Scientist: The surface in question is a patch of helices and loops on a carboxymuconolactone decarboxylase-like domain-containing protein from Mycobacterium avium complex. An 88-residue minibinder covers it.
The target sequence is: MCCRMSSEHNQLSSNVLRRLSSEETEGTVNRVLSKLEESGRNLDITAVLANWGPGFRPFVMMSDALLFRGVLTPVDREVAVLLTAHLHQLAYEWKEHLVMAREAGVTDDQIAAIAENRWRTAPEAVFTASQRMVLEVIETLVADRRLTPELWGRTCDRLGPDAALELLMAYGWWGGFVRVVIESVLPLSDTPSSSTPG
The starting binder, our first reference, is: PPPPLSAAERARLWPEQRRLADRLYDRRAAERRARRAARGGGDDDDADDDEFIDDMFFMQSVIPPRFSGPESPSFLRAFELLKRLLNA

In silico complex, binder last:
């Protein structure tokens, strides 16, 4: 229904929920989105979530907690996100986080093993013990939706309880919250709309 | 160019960078509380939220989110910048 009303008008054709620019927003949403735009971090998912007035600021704050303030190392976080994106077949999430993973130091061998879902049989030297724990947790959450008390205990022993909890939160974020938005309402575009060069 | 940091070197420096960032977060939170007290306290949650958001983006400018591949100057630059800011 939403994409059928105006086939003669290109800008009305397909998007029920579109990317907002800060000029289209008010109040706290405007202020936060403007700062994201100024810093060059205006991602498609962020611009779509700006439509969610009460949730936009908490979303940005949670993103800050996971990406900037977290105790889970950037390498372990990005390994978790890549396997999450692979197992849920999330091409947008994979593409965005492949860049972040490489910047964090995830190697091409690690990326290949995750992309082929063969991390369990990869040579021992490919992943650290911490990374293997992360991969086991993510695979279990995807398959079983929960951890057993035994696996939770091993996760806490390997990562520490704070990082173990953060790993669960990261899965809920990228494997649940962000996934649902991507799969349901995020229009894929070839190029971000930007008239200002870097 | 200088050789990149190994994964082991990054792992060793990561906890220290986080410790310095946490100290700066704490100092800025104390400064926000002092400004709130100077305004008379009040129930102005929106002003406190705006200052928190400003600090969040400031801290993000000091501590980049994507890190620190071996050739990234951001990791070492953030480490030195945090030390400078804490000594100011």
């Amino acid at each position: 229904m939403c994409c059928r009303m105006s086939s003669e008008h290109n800008q009305l054709s397909s998007n029920v929920l579109r990317r907002l620019s800060s000029e289209e927003t008010e109040g706290t949403v405007n202020r936060v989105l403007s700062k994201l735009e100024e810093s060059g971090r205006n991602l498609d998912i962020t611009a779509v979530l700006a439509n969610w007035g009460p949730g936009f600021r908490p979303f940005v704050m949670m993103s800050d907690a996971l990406l900037f303030r977290g105790v889970l190392t950037p390498v372990d976080r990005e390994v978790a996100v890549l396997l999450t994106a692979h197992l849920h077949q999330l091409a947008y999430e994979w593409k965005e986080h492949l860049v972040m993973a490489r910047e964090a130091g995830v190697t091409d061998d690690q990326i290949a093993a995750i992309a082929e879902n063969r991390w369990r049989t990869a040579p021992e030297a490919v992943f650290t013990a911490s990374q293997r724990m992360v991969l086991e947790v993510i695979e279990t959450l995807v398959a079983d939706r929960r951890l057993t008390p035994e696996l939770w205990g091993r996760t806490c022993d390997r990562l520490g309880p704070d990082a173990a909890l953060e790993l669960l939160m990261a899965y809920g974020w990228w494997g649940g919250f962000v996934r649902v938005v991507i799969e349901s309402v995020l229009p894929l575009s070839d190029t971000p709309s930007s008239s200002t060069p870097g | 160019p200088p050789p990149p940091l190994s994964a082991a070197e990054r792992a060793r420096l990561w906890p220290e960078q986080r410790r310095l960032a946490d100290r700066l977060y704490d100092r800025r939170a104390a400064e926000r509380r002092a400004r709130r007290a100077a305004r008379g306290g009040g129930d102005d949650d929106d002003a406190d939220d705006d200052e928190f958001i400003d600090d969040m983006f400031f801290m993000q400018s000091v501590i980049p989110p994507r890190f620190s591949g071996p050739e990234s100057p951001s990791f070492l630059r953030a480490f030195e910048l945090l030390k400078r800011l804490l000594n100011a």
What does the binder face there?

Colleague: Mostly positive charge and grease. Target helices offer Arg31, Lys35 and Arg57 beside Val32, Leu36, Met61 and Phe68, and a loop runs from Arg69 to Thr73. The binder's second helix sets Asp49, Asp50 and Asp54 against the basic residues, with Phe52, Ile53, Met56 and Phe57 among the greasy ones. Its first helix lays Trp14 on Thr73 and Pro74. Structures and binding effects alike come from a prediction model's scoring of the interface, not from measurement.

Scientist: The first trial puts asparagine in place of Phe67, in the loop after helix 2. Phe67 pairs backbone to backbone with the target's Ala104. Does the ring matter?

Colleague: Predicted binding is about the same, so the reference stays as it is. Asn67 only grazes Glu103 on the target, while the binder's Arg10 gains a hydrogen bond to Glu103's backbone. Phe67's main contact ran through its backbone, which may be why losing the ring costs little.

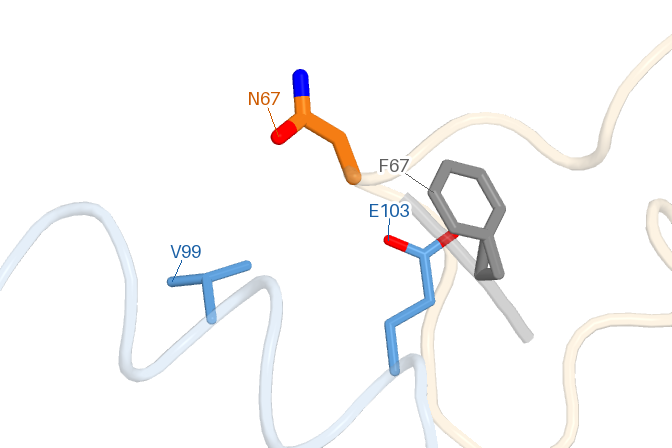
Asparagine in place of Phe67 (new side chain orange, old one gray, target residues blue), near the target's Val99 and Glu103. Only one of the repeated predictions is pictured each time, with dashes for its possible hydrogen bonds; the text counts only contacts that most of the models share.

Scientist: Next, arginine in place of Ala11, on helix 1. Ala11 has no steady contact with the target.

Colleague: This one outperforms the reference in silico, and Arg11 is carried forward. Yet Arg11 makes no steady contact either. Elsewhere, Trp14 reaches Leu72 and Asp46 forms a salt bridge with Arg31, while Met56 loses Met61 and Phe57 loses Val32. The contacts don't clearly explain the gain.

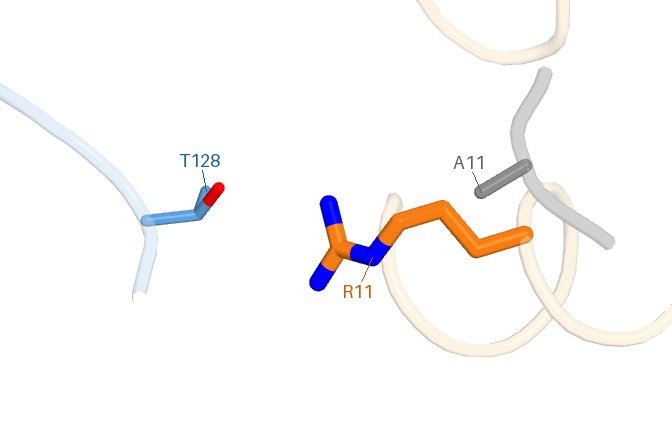
Arginine in place of Ala11, with the target's Thr128.

Scientist: Now two changes together: glutamate in place of Met56 on helix 2, and lysine in place of Arg66 in the loop. Met56 packs against Val60 and Asp64. Arg66 lies on Leu67, Phe68 and Met100, and its backbone hydrogen-bonds Arg77.

Colleague: Predicted binding is far weaker, and the reference stands. The model no longer settles on a trustworthy placement, so new contacts can't be read. Glutamate would bring negative charge towards Asp64, a plausible problem, but the pair can't be separated.

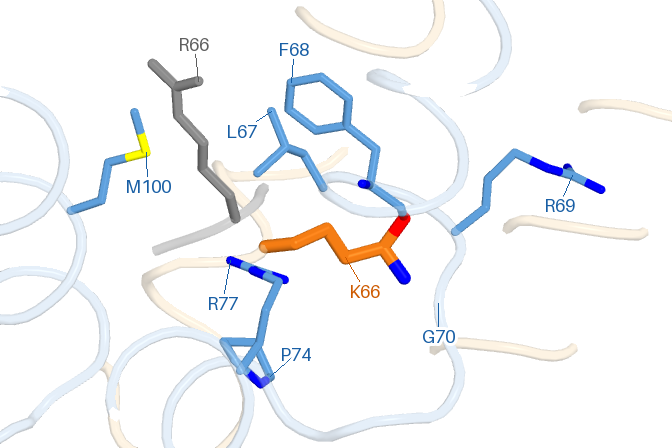
Lysine in place of Arg66, with the target's Leu67, Phe68, Arg69, Gly70, Pro74, Arg77 and Met100.

Scientist: What about proline in place of Ile53, midway along helix 2? Ile53 packs on Val32 and Lys35.

Colleague: It is predicted to bind more weakly, so Ile53 stays. Pro53 still touches Val32 and Lys35, but Asp46 loses its salt bridge with Arg31, despite new contacts from Asp22 to Arg69 and Tyr25 to Asp64. Proline fits poorly inside a helix, which may be the trouble.

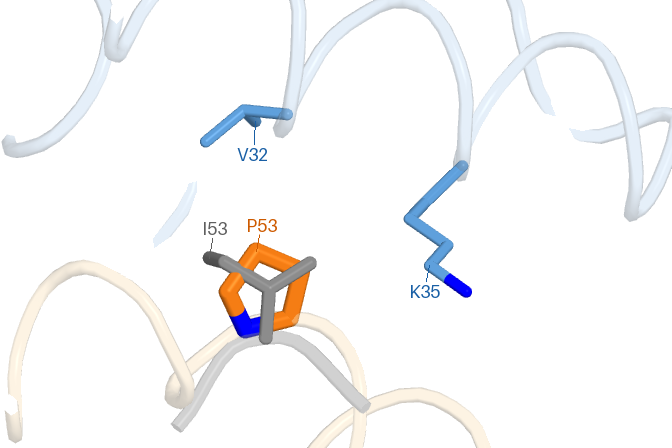
Proline in place of Ile53, with the target's Val32 and Lys35.

Scientist: Another pair: arginine in place of Tyr25 on helix 1, and glutamine in place of Arg66. Tyr25 packs on Arg69; Arg66 has the contacts described before.

Colleague: Together they are expected to enhance affinity, and both join the reference. Arg25 still packs on Arg69, despite the like charge, and Gln66 now lies against Glu103. Ile53 gains Thr28 and Arg31, and Asp54 gains a salt bridge with Arg31, while Asp46 lets go of Arg31. The fuller contacts around helix 2 may help, but neither change can claim the credit alone.

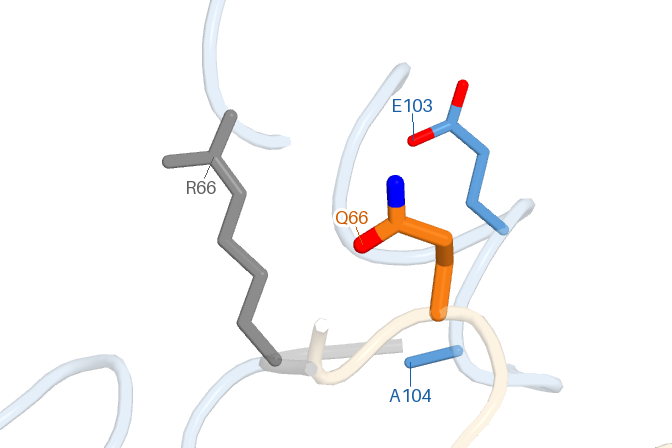
Glutamine in place of Arg66, with the old binder laid onto the new pose and the target's Glu103 and Ala104.

Scientist: Aspartate in place of Ala7, near the start of helix 1, where alanine touches nothing steadily?

Colleague: It underperforms in silico, and Ala7 is kept. Asp7 makes no steady contact. Trp14 loses Leu72, and Arg18 swaps its hydrogen bond to Phe68's backbone for packing on Val71. Why a change so far from the target does this, the contacts don't say.

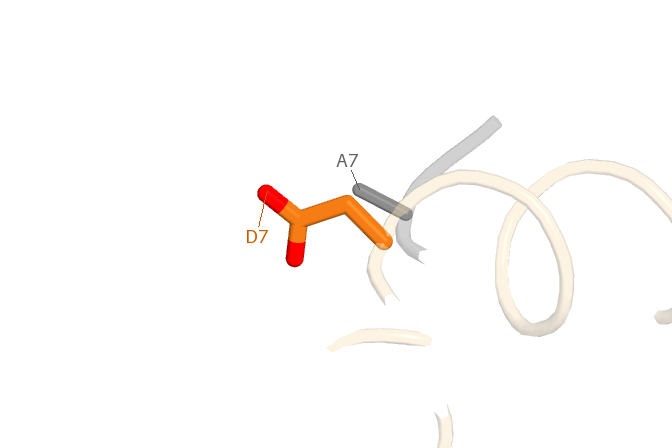
Aspartate in place of Ala7, with no target residue close enough to draw.

Scientist: Then lysine in place of Gln60, at the far end of helix 2, with isoleucine in place of Pro70 in the loop. Gln60 hydrogen-bonds Arg41 and Asp64 and packs on Phe68; Pro70 packs on Thr73.

Colleague: The pair is expected to reduce affinity sharply, so neither is adopted. No reliable pose emerges. Lysine would set a positive charge near Arg41, where neutral glutamine can hydrogen-bond, but the share of each change is unknown.

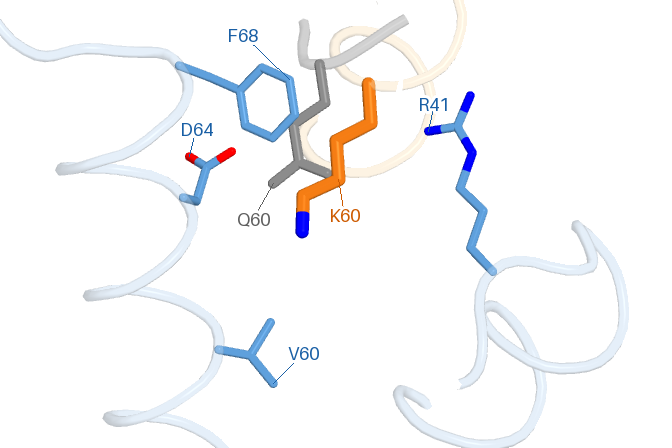
Lysine in place of Gln60, with the target's Arg41, Val60, Asp64 and Phe68.

Scientist: Aspartate in place of Ala7 returns, now with leucine in place of Ile53. In this reference Ile53 touches Thr28, Arg31, Val32 and Lys35.

Colleague: Weaker predicted binding again; the reference is unchanged. Leu53 keeps Arg31, Val32 and Lys35 but misses Thr28, and Asp49 loses its hydrogen bond to Thr28. Leucine is equally greasy but differently branched, so shape may count. Still, Asp7 alone also weakened the prediction, leaving leucine's part uncertain.

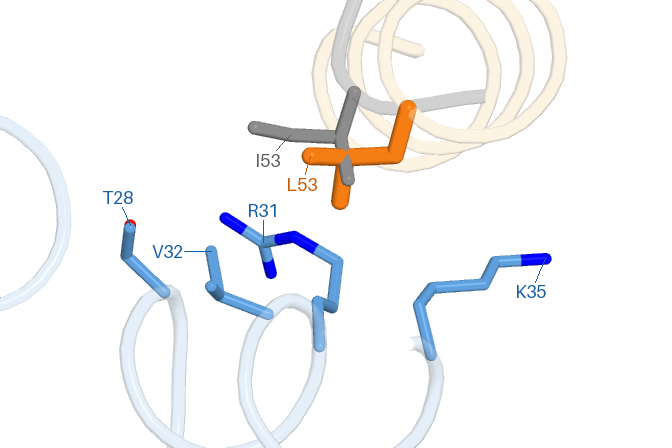
Leucine in place of Ile53, with the target's Thr28, Arg31, Val32 and Lys35.

Scientist: Arginine in place of Pro65, where the loop leaves helix 2? Pro65 packs on Phe68 and Pro74.

Colleague: Predicted binding drops a long way, and Pro65 stays. The whole pose shifts: Arg65 just brushes Glu103, Trp14 loses Leu72, and Pro70 loses Thr73. A long, charged side chain is probably a poor substitute for a compact, nonpolar one beside Phe68 and Pro74.

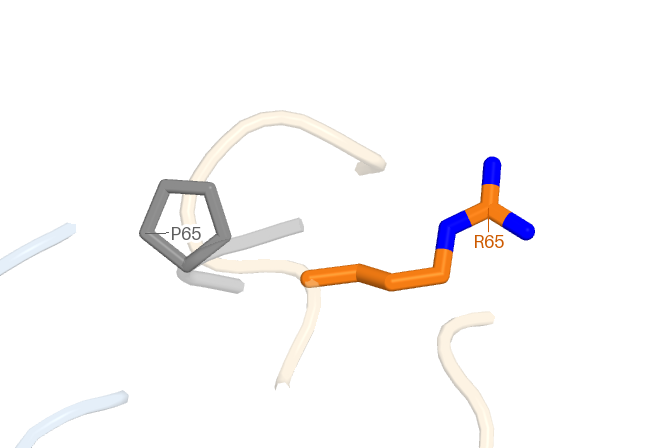
Arginine in place of Pro65, with the old binder laid onto the new pose and no target residue close enough to draw.

Scientist: Aspartate in place of Ala7 again, this time with asparagine in place of Trp14. Trp14 hydrogen-bonds Val71's backbone and packs on Leu72, Thr73 and Pro74.

Colleague: Far weaker in prediction, so both are dropped. Asn14 hardly meets Thr73, and Asp7 hardly meets Thr128. Arg18, Pro70 and Glu71 lose contacts too. Asp7 alone did less damage, so losing the broad aromatic ring probably adds to the harm.

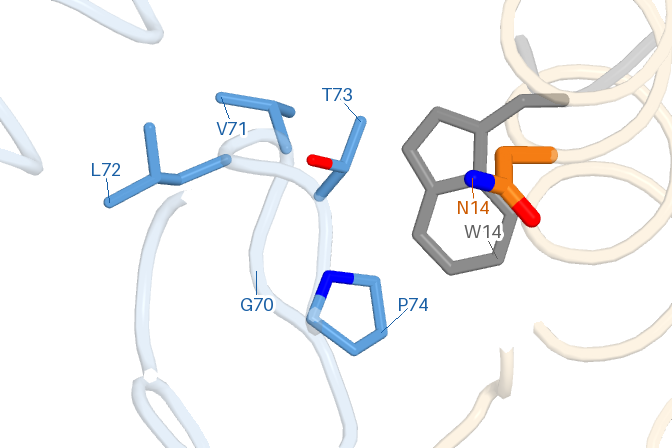
Asparagine in place of Trp14, with the target's Gly70, Val71, Leu72, Thr73 and Pro74.

Scientist: Tyrosine in place of Arg18 on helix 1, plus threonine in place of Asp49 on helix 2. Arg18 hydrogen-bonds Phe68's backbone; Asp49 hydrogen-bonds Thr28 and forms a salt bridge with Arg57.

Colleague: The modelled interface collapses: binding is predicted to be much weaker, and the reference holds. With no dependable pose there are no new contacts to read. Threonine has no charge to offer Arg57, a likely loss, though Tyr18 may share the blame.

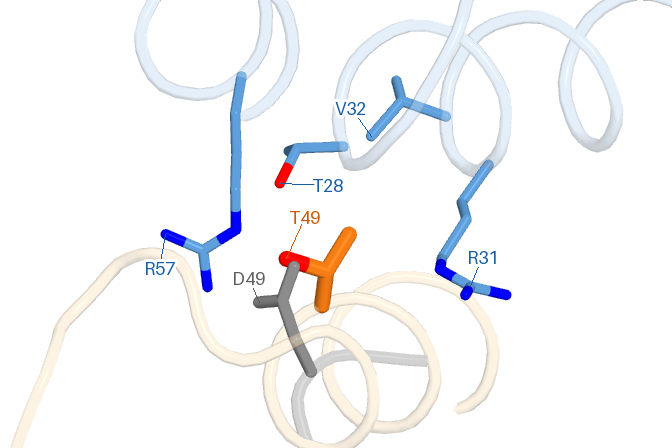
Threonine in place of Asp49, with the target's Thr28, Arg31, Val32 and Arg57.

Scientist: Proline in place of Ile53 comes up once more, now on the reference with Arg11, Arg25 and Gln66.

Colleague: It is predicted to bind much more weakly, a bigger fall than before, and Ile53 remains. This time the model finds no convincing placement. A helix broken or bent by proline would fit both results.

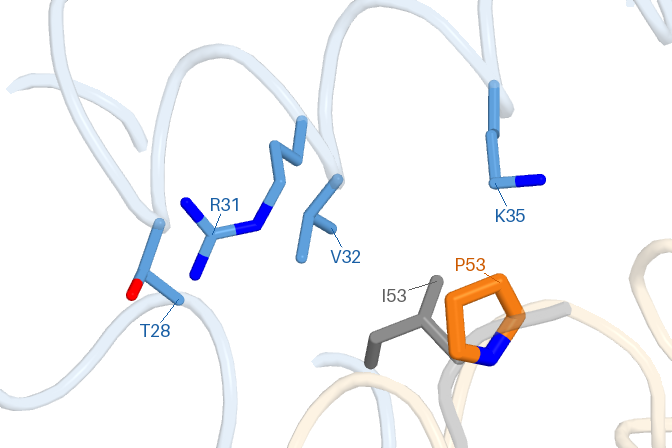
Proline in place of Ile53 in the later reference, with the target's Thr28, Arg31, Val32 and Lys35.

Scientist: Two gentle-looking changes on helix 2: leucine in place of Phe52, and glutamate in place of Asp54. Phe52 packs on Arg57 and Met61; Asp54 forms salt bridges with Arg31 and Lys35.

Colleague: Gentle or not, they underperform badly in silico and are not kept. Leu52 holds Met61 but loses Arg57. Glu54 scarcely reaches Lys35, and Ile53 loses Thr28 and Arg31. Glutamate has the same charge on a longer chain, so length may matter here, though the two changes are tangled together.

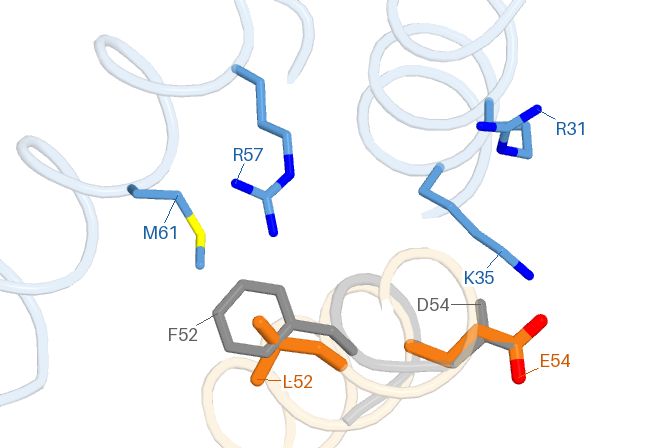
Leucine in place of Phe52 and glutamate in place of Asp54, with the target's Arg31, Lys35, Arg57 and Met61.

Scientist: Methionine in place of Arg25, with threonine in place of Ile53. Arg25 packs on Arg69 despite the like charge, and Ile53 has its four contacts.

Colleague: A large loss in predicted affinity; the reference stays. Met25 still packs on Arg69, but Thr53 keeps only Lys35. Asp46 regains Arg31 as Asp54 loses it, and Phe57 loses Val32. Threonine is smaller and more polar than isoleucine, which may explain part of the loss.

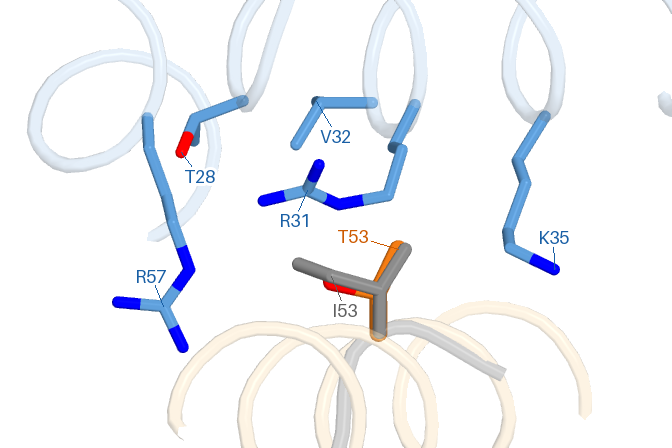
Threonine in place of Ile53, with the target's Thr28, Arg31, Val32, Lys35 and Arg57.

Scientist: Proline in place of Gly69, in the loop? Gly69 only skims Pro74.

Colleague: Much weaker predicted binding, and Gly69 is retained. Pro69 merely skims Glu103. Trp14 and Arg18 lose their hydrogen bonds to the target's backbone, and Pro70 loses Thr73, though Phe67 gains Phe68 and Met100. Proline is stiffer than glycine, so the loop may no longer take the shape it needs.

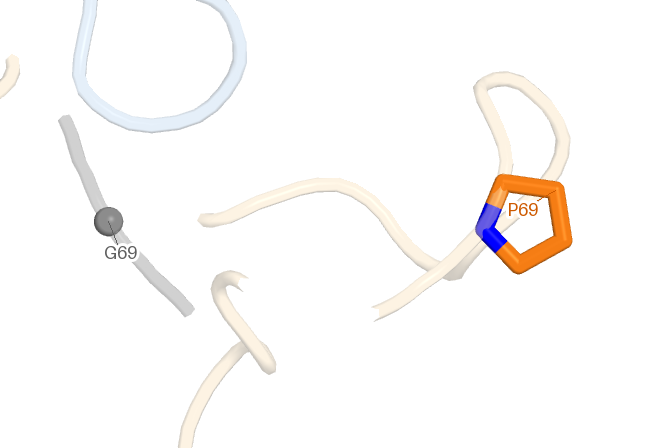
Proline in place of Gly69, with the old binder laid onto the new pose and no target residue close enough to draw.

Scientist: Proline in place of Arg25 on helix 1, and serine in place of Asp50 on helix 2, which forms a salt bridge with Arg31.

Colleague: The pair is expected to cut affinity heavily, so the reference is unchanged. Pro25 still packs on Arg69, but Ser50 makes only slight contact with Arg31 and Lys35. Trp14 loses Leu72, Phe52 loses Arg57, and Ile53 loses Thr28. Serine cannot replace aspartate's charge, a likely part of the loss.

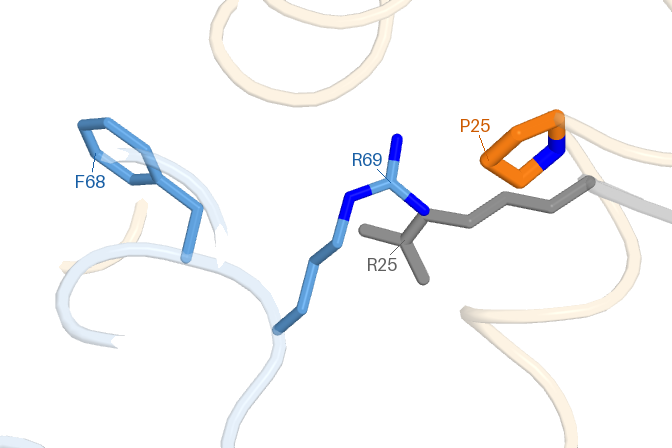
Proline in place of Arg25, with the target's Phe68 and Arg69.

Scientist: And arginine in place of Pro15, right beside Trp14 but without a steady contact of its own?

Colleague: Predicted binding is weaker, and Pro15 stays. Arg15 finds no steady contact either. Trp14 loses its hydrogen bond to Val71's backbone and its packing on Leu72, and Pro70 loses Thr73. The change may disturb its neighbor Trp14, but the contacts don't show how.

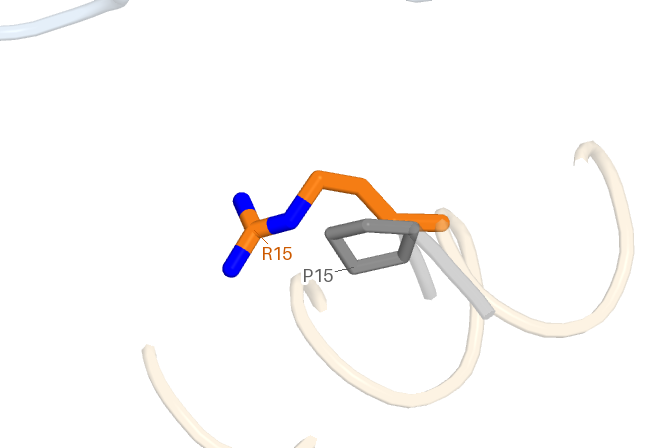
Arginine in place of Pro15, with no target residue close enough to draw.

Scientist: So which design ends up best?

Colleague: The reference with arginine at 11, arginine at 25 and glutamine at 66. Its predicted binding is far stronger than the starting design's, and its modelled interface is confident. There, Arg11 does form a salt bridge with the target's Asp76.
The final sequence is: PPPPLSAAERRRLWPEQRRLADRLRDRRAAERRARRAARGGGDDDDADDDEFIDDMFFMQSVIPPQFSGPESPSFLRAFELLKRLLNA

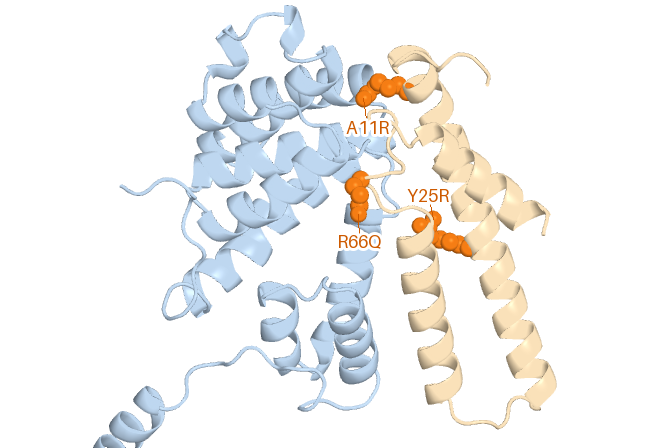
The whole final complex, with the target pale blue, the binder pale orange, and the side chains that differ from the start shown as orange spheres.

Scientist: What does this target want from a binder?

Colleague: The predictions favor a second helix that alternates acid and grease. Aspartates at 49, 50 and 54 answer Arg31, Lys35 and Arg57; threonine, serine and glutamate there all came with large losses, though always alongside another change. Position 53 favors isoleucine: proline failed twice alone, while threonine and leucine did worse in pairs. Phe52, Met56 and Phe57 supply more nonpolar surface, and neutral Gln60 suits the spot between Arg41 and Asp64, although the trials at 52, 56 and 60 were also paired.

On helix 1, the predictions favor a broad aromatic at 14 over the loop from Val71 to Pro74, and Arg18 for Phe68's backbone, the latter tested only in a pair. In the loop, they favor compact Pro65 and flexible Gly69, while position 67 tolerates change.

What to avoid is proline within helix 2, arginine at 65, and lost negative charge opposite the basic patch. Positions that touch nothing deserve care too: Asp7 and Arg15 both weakened the prediction, while Arg11 strengthened it.